# Replacements in a nanobody against CutA

The target was the bacterial divalent-cation tolerance protein CutA: MPVNHQIILCTCPDQCSAETIAHLLIERHLAACVNILPGLTSIYRWQNTVETAQEHLLLIKSNRQGFPAIETLIKENHPYQIPEIIALPIENGSREYLQWIDSCHSPD

The starting nanobody, numbered sequentially along its chain, was: QVQLQESGGGLVQAGGSLRLSCAASGITVSDYNVAWYRQTPGKQRERIAIIVLGGGIHYVDSVKGRFTISRDDAKNTMYLQMNSLIPEDTAVYYCNLAYQLIKPAEEFWGRGTQVTVSS

The two are predicted to dock like this:
Amino acid sequence: MPVNHQIILCTCPDQCSAETIAHLLIERHLAACVNILPGLTSIYRWQNTVETAQEHLLLIKSNRQGFPAIETLIKENHPYQIPEIIALPIENGSREYLQWIDSCHSPD
Amino acid sequence: QVQLQESGGGLVQAGGSLRLSCAASGITVSDYNVAWYRQTPGKQRERIAIIVLGGGIHYVDSVKGRFTISRDDAKNTMYLQMNSLIPEDTAVYYCNLAYQLIKPAEEFWGRGTQVTVSS
Repeated sequence: MPVNHQIILCTCPDQCSAETIAHLLIERHLAACVNILPGLTSIYRWQNTVETAQEHLLLIKSNRQGFPAIETLIKENHPYQIPEIIALPIENGSREYLQWIDSCHSPD
Repeated sequence: QVQLQESGGGLVQAGGSLRLSCAASGITVSDYNVAWYRQTPGKQRERIAIIVLGGGIHYVDSVKGRFTISRDDAKNTMYLQMNSLIPEDTAVYYCNLAYQLIKPAEEFWGRGTQVTVSS
């Protein structure tokens, strides 16, 4: 069966940004649930230097059709100009939970 | 030389209003996320309002509906309108400009302006 459900990963620089984006996603019926995980350490290369930052991770429970609107909302409200927005397919999930995800995208 | 200068602070009675201004020189406000922070003694600075470059405007819950952040690009100035002030709003207020392409931030801070709300 084709995978319709997705977890979208998005990193935020602080709790306030993470909560703002999470609440907007729920209020606009774009996500069923958003988990906010604090304590994220990001290690990356920037201008020939390896840098470290403390961030928050959003786990956004949604479906494939929701991705374009979620991307737009995040870009409009994110402090970063090129925010991390990566979708992973949900290979399996409990039937009732996946049905709940679908019900949260209504009304369009 | 980059300089952010806050003005408009002072003593006000509870229920009153103040408008803070932050004039920028040596830097263009419209190129940055613009924010107001506040700090009470012994606590870390708290971001209370922000306009991100994408256009979104966000407030912490304690000031929603009472404070309004804005900017005037022609005057290269940002503002914080503070209404219905309460003693808990007593703090030093700082303006902030920040640019974050991916993760690293280039930030500039004002020197701060005191707001004291008396009962």

All structures and binding effects described here were predicted by computation, not measured.

## L101F + P104H

In predicted binding, L101F + P104H left the nanobody on par with the starting design. Both positions lay in CDR3. F101 added a contact with target W46 but lacked the leucine's backbone hydrogen bonds to target Q81 and I82. P104 had rested against target Y44 and W46, whereas H104 hydrogen-bonded to W46 and E51. Gains and losses may have cancelled, and the starting sequence remained the working design.

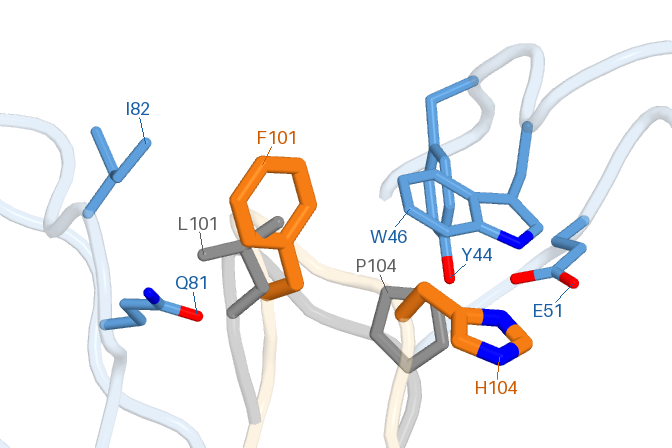
L101F + P104H near target Y44, W46, E51, Q81 and I82, with old side chains gray, new ones orange and target residues blue. Throughout, dashed lines are the polar contacts of just the one model drawn; the text counts only contacts that most of the models share.

## L53F + L101F

The L53F + L101F candidate's modelled grip was looser than before, and it was dropped. L53, in CDR2, had touched target Q81, but the new complex could not be placed reliably enough to read its contacts. Since F101 had just been tolerated alongside H104, the rigid ring at 53 was a possible culprit, though the missing histidine could also have mattered.

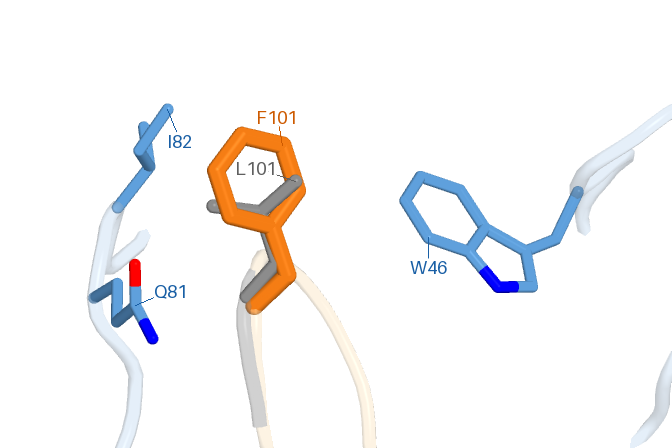
L101F with target W46, Q81 and I82.

## G56K + P104Q

With G56K + P104Q, predicted affinity slipped, so neither replacement was kept. The backbone of G56, in CDR2, had hydrogen-bonded to that of target E76, and P104 had lain against the target aromatics Y44 and W46. No dependable binding geometry emerged to show which replacement did the harm.

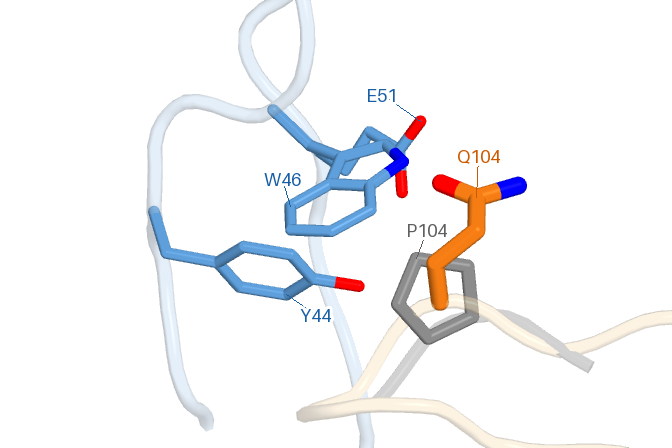
P104Q with target Y44, W46 and E51.

## L53Q + G55H

L53Q + G55H presumably made the binder inferior to the working design, which stayed unchanged. These CDR2 replacements made the side chain beside target Q81 polar and put a ring where glycine had only grazed target E76. Glycine can adopt backbone angles that strain other residues, so the loop may have been distorted, but the model was too uncertain to tell.

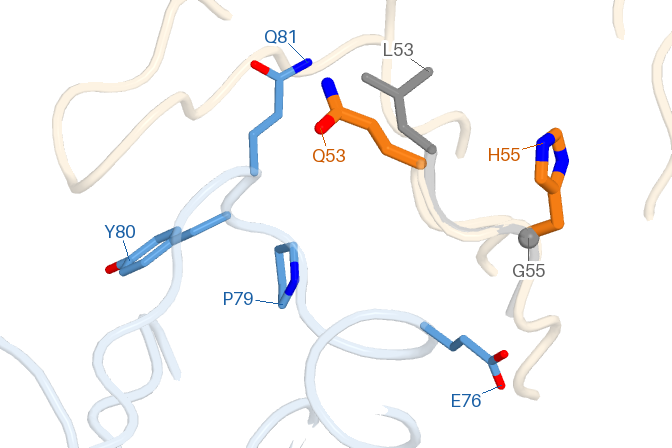
L53Q + G55H with target E76, P79, Y80 and Q81.

## Q100F + P104H

The Q100F + P104H candidate's predicted grip was tighter, and it became the working design. In CDR3, Q100 had lain against target Y80 and shared a backbone hydrogen bond with target Q81. F100 kept both and also reached target P13 and P79, whose nonpolar rings suit an aromatic partner. H104 again hydrogen-bonded to target W46 and E51, while binder L101 lost its backbone bonds to the target.

Because H104 had brought no net gain when paired with F101, the wider nonpolar contact at 100 was a plausible source of the improvement, though neither replacement was tested alone.

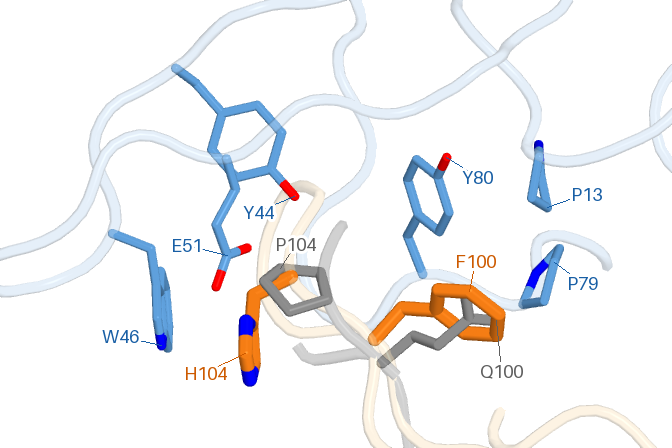
Q100F + P104H with target P13, Y44, W46, E51, P79 and Y80.

## F100M + L101W

With F100M + L101W, computed affinity was preserved, and the working design was retained. M100 covered target P13, P79 and Y80 as phenylalanine had, suggesting that a flexible nonpolar chain could stand in for the ring. W101, despite its bulk, met the same target residues that leucine now did: W46, Q81 and I82.

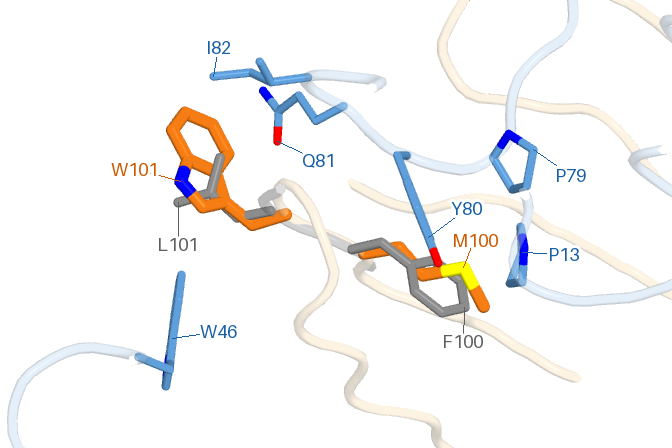
F100M + L101W with target P13, W46, P79, Y80, Q81 and I82.

## G54K + L101F

In predicted binding, G54K + L101F made the nanobody superior to the working design, and both were carried forward. G54, in CDR2, had only brushed target K75 and E76, whereas K54 lay against E76. A positive side chain suits that acidic neighbor, although no salt bridge appeared. F101 kept the leucine's partners, target W46, Q81 and I82, perhaps fitting them more fully, and binder Y99 gained a hydrogen bond to target Q81. The credit could not be divided between the replacements.

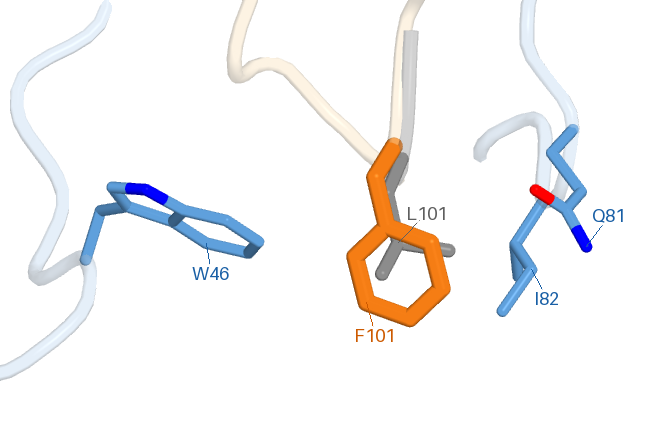
L101F with target W46, Q81 and I82.

## V52T + H104P

The V52T + H104P candidate's modelled grip was far looser, and it was discarded. In CDR2, T52 kept target H78 and P79 but lost the valine's contact with N77. Restoring proline at 104 removed the hydrogen bonds to target W46 and E51, and the residue shifted toward target Y44, A53 and Y80.

Binder F101 formed backbone bonds to target Q81 and I82, but binder G56 lost its bond to target E76. The recovered backbone pairing apparently could not offset the losses in both loops.

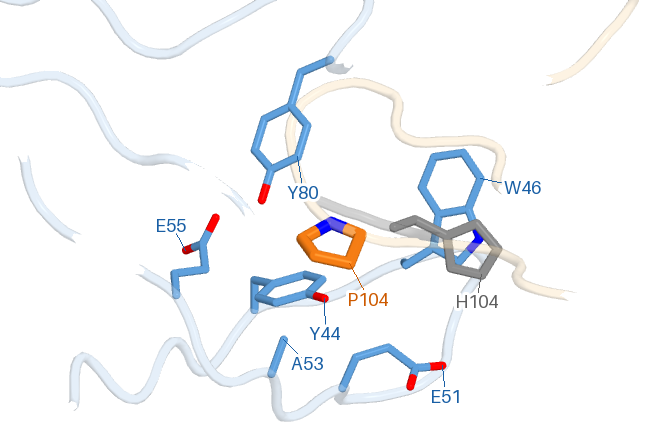
H104P with target Y44, W46, E51, A53, E55 and Y80.

## F100Y + I102L

With F100Y + I102L, predicted affinity held steady, and neither was adopted. Y100 reproduced the phenylalanine's contacts, with no new bond from its hydroxyl. L102, also in CDR3, touched target I82 just as its isomer had. Binder G56 and Y99 lost their hydrogen bonds to the target without an evident net cost.

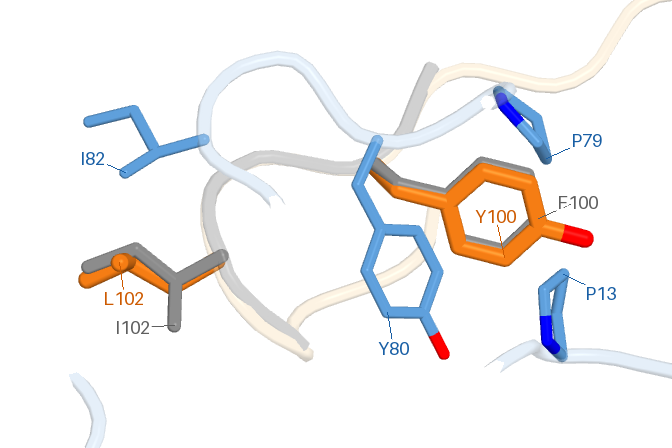
F100Y + I102L with target P13, P79, Y80 and I82.

## K103P + H104P

K103P + H104P presumably made the binder far inferior to the working design, which was kept. K103, in CDR3, had formed salt bridges with target E55 and E84, a hydrogen bond to T11 and a backbone bond to Y44. Proline, with neither a charge nor a backbone NH, merely touched Y44 and E55. P104 meanwhile gave up the histidine's bonds to target W46 and E51. Stripping these polar interactions from an acidic patch probably explained the large drop.

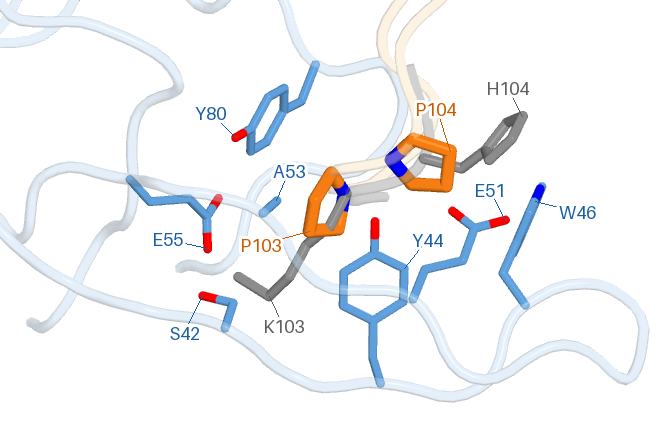
K103P + H104P with target S42, Y44, W46, E51, A53, E55 and Y80.

## G55W + H104N

The G55W + H104N candidate's predicted grip was much looser, so it was set aside. No trustworthy complex was obtained, leaving the cause open. Tryptophan may have crowded the CDR2 loop beside target E76, and asparagine, although able to hydrogen-bond, may not have matched the histidine's fit against target W46 and E51.

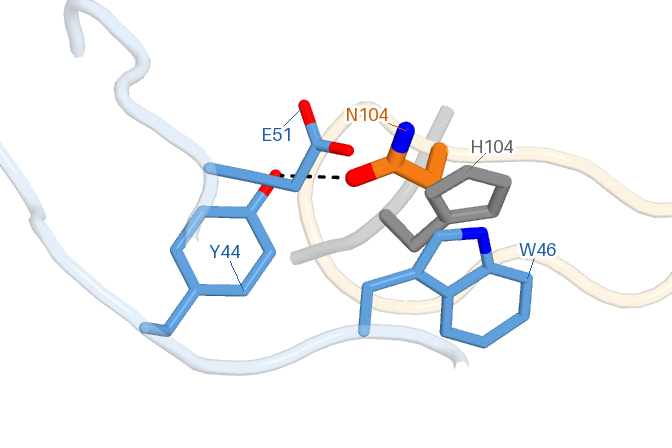
H104N with target Y44, W46 and E51.

## L53Y + G56N

With L53Y + G56N, modelled affinity was essentially unchanged, and the working design stood. Y53 settled against target Q81, which leucine by then scarcely reached. N56 kept the backbone bond to target E76 and added a hydrogen bond to N77. Perhaps offsetting this, the binder's framework residue R47 lost its salt bridge to target D14, and binder V52 and K54 lost contacts. An aromatic ring at 53 was thus tolerable here, and glycine at 56 was not indispensable.

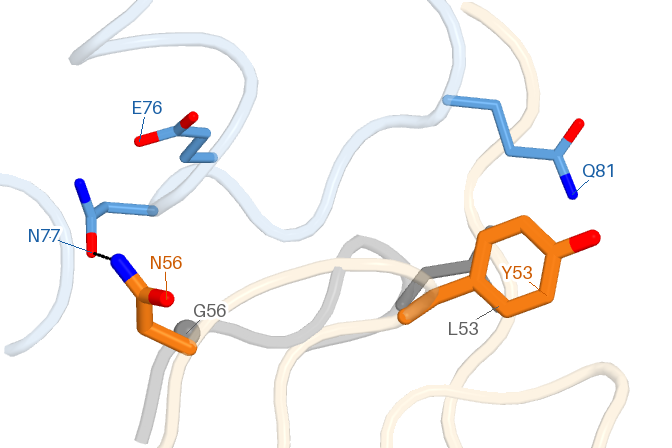
L53Y + G56N with target E76, N77 and Q81.

## N33Y + F101L

In predicted binding, N33Y + F101L left the nanobody far inferior to the working design, and both were rejected. N33, in CDR1, had hydrogen-bonded to the backbone of target P79, a bond that the much longer tyrosine would struggle to reproduce. The new model was too uncertain to check this. Leucine at 101 had served in earlier working designs, which cast more suspicion on Y33, though the reversion may have contributed.

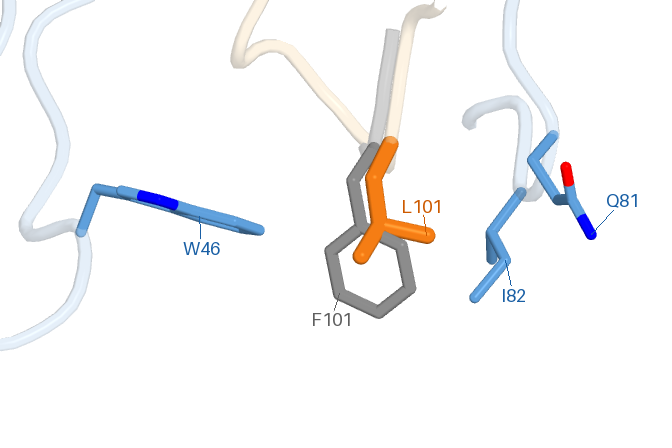
F101L with target W46, Q81 and I82.

## F100W + F101V

The F100W + F101V candidate's computed grip was no tighter or looser than before, and it was not taken forward. W100 retained the contacts with target P13, P79 and Y80. The smaller V101 kept target W46 but no longer reached Q81 or I82, and binder H104 lost its hydrogen bond to W46. Either these losses mattered little or the larger ring at 100 compensated.

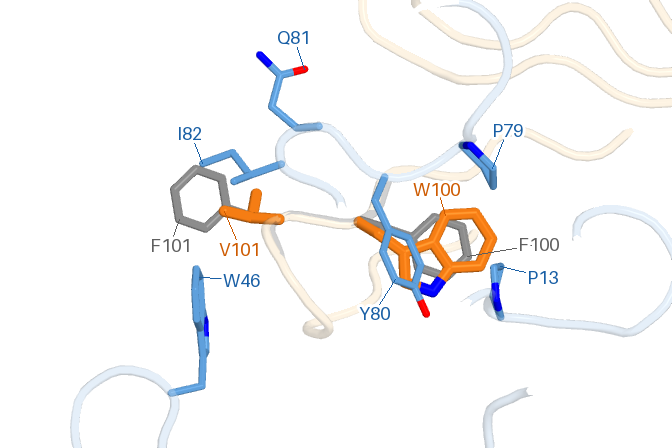
F100W + F101V with target P13, W46, P79, Y80, Q81 and I82.

## Y99T + F100W

With Y99T + F100W, predicted affinity climbed, and this candidate became the working design. In CDR3, T99 still hydrogen-bonded to target Q81, but without the tyrosine's packing against it. W100 had the same partners as F100, so the contacts alone did not explain the gain. The broader indole may have covered target P13, P79 and Y80 better, helped by a smaller neighbor at 99 or by the retention of F101.

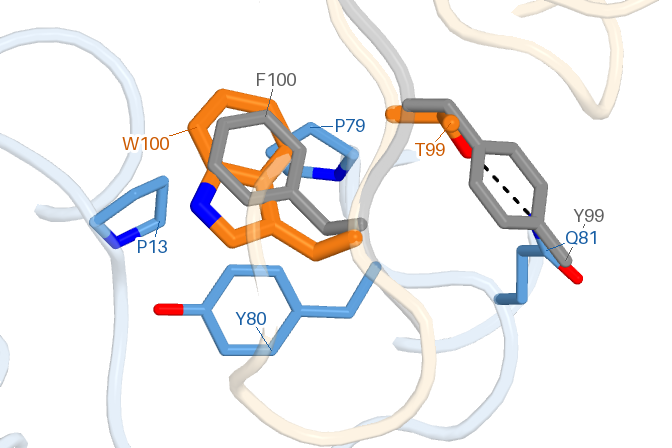
Y99T + F100W with target P13, P79, Y80 and Q81.

## W100L + K103V

W100L + K103V presumably made the binder far inferior to the working design, and neither was kept. L100 preserved the tryptophan's partners, though with less surface to offer. V103 still touched target Y44 and E55 but lost the salt bridges to E55 and E84 and the hydrogen bonds to T11 and Y44. Since position 100 had accepted varied side chains, losing the lysine was the likelier cause.

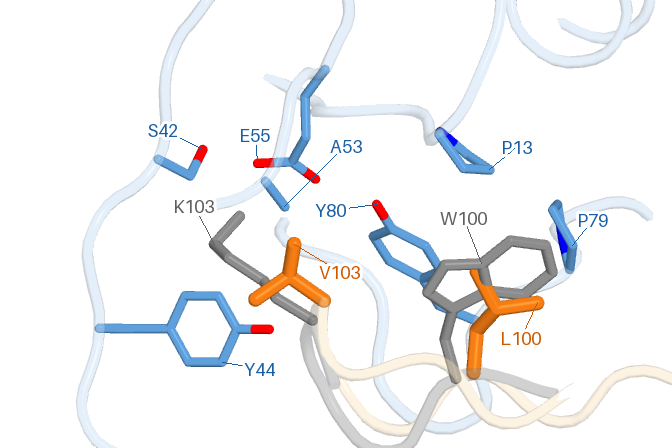
W100L + K103V with target P13, S42, Y44, A53, E55, P79 and Y80.

## The resulting design

The best design overall carried G54K + Y99T + Q100W + L101F + P104H. It was predicted to bind far better than the starting nanobody, with moderate confidence in the modelled interface.

Its sequence was: QVQLQESGGGLVQAGGSLRLSCAASGITVSDYNVAWYRQTPGKQRERIAIIVLKGGIHYVDSVKGRFTISRDDAKNTMYLQMNSLIPEDTAVYYCNLATWFIKHAEEFWGRGTQVTVSS

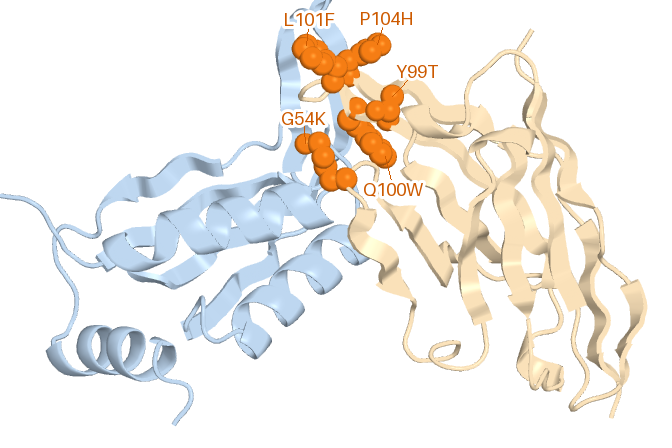
The whole final complex, with the target pale blue, the binder pale orange and side chains that differ from the start as orange spheres.

## What the predictions favored against CutA

CDR3 carried much of the interface. The predictions favored a large nonpolar side chain at binder position 100, tryptophan in the best design, over target P13, P79 and Y80. They also favored lysine at 103, reaching target E55 and E84, and histidine at 104, against target W46 and E51. Position 101 accepted several hydrophobic residues near target W46 and I82, position 102 took either isoleucine or leucine, and a small threonine at 99 sufficed to hydrogen-bond to target Q81.

Outside CDR3, the best model retained binder N33 against the backbone of target P79, R47 against target D14 and S17, and V52 and H58 beside target N77, while K54 met target E76. Binder R47 and H58 were never varied.

The predictions argued against nonpolar residues at binder position 103, trading away H104 once it was in place, rings at 55 and tyrosine at 33. Every replacement was tested with a partner, so these preferences remained inferences from pairs.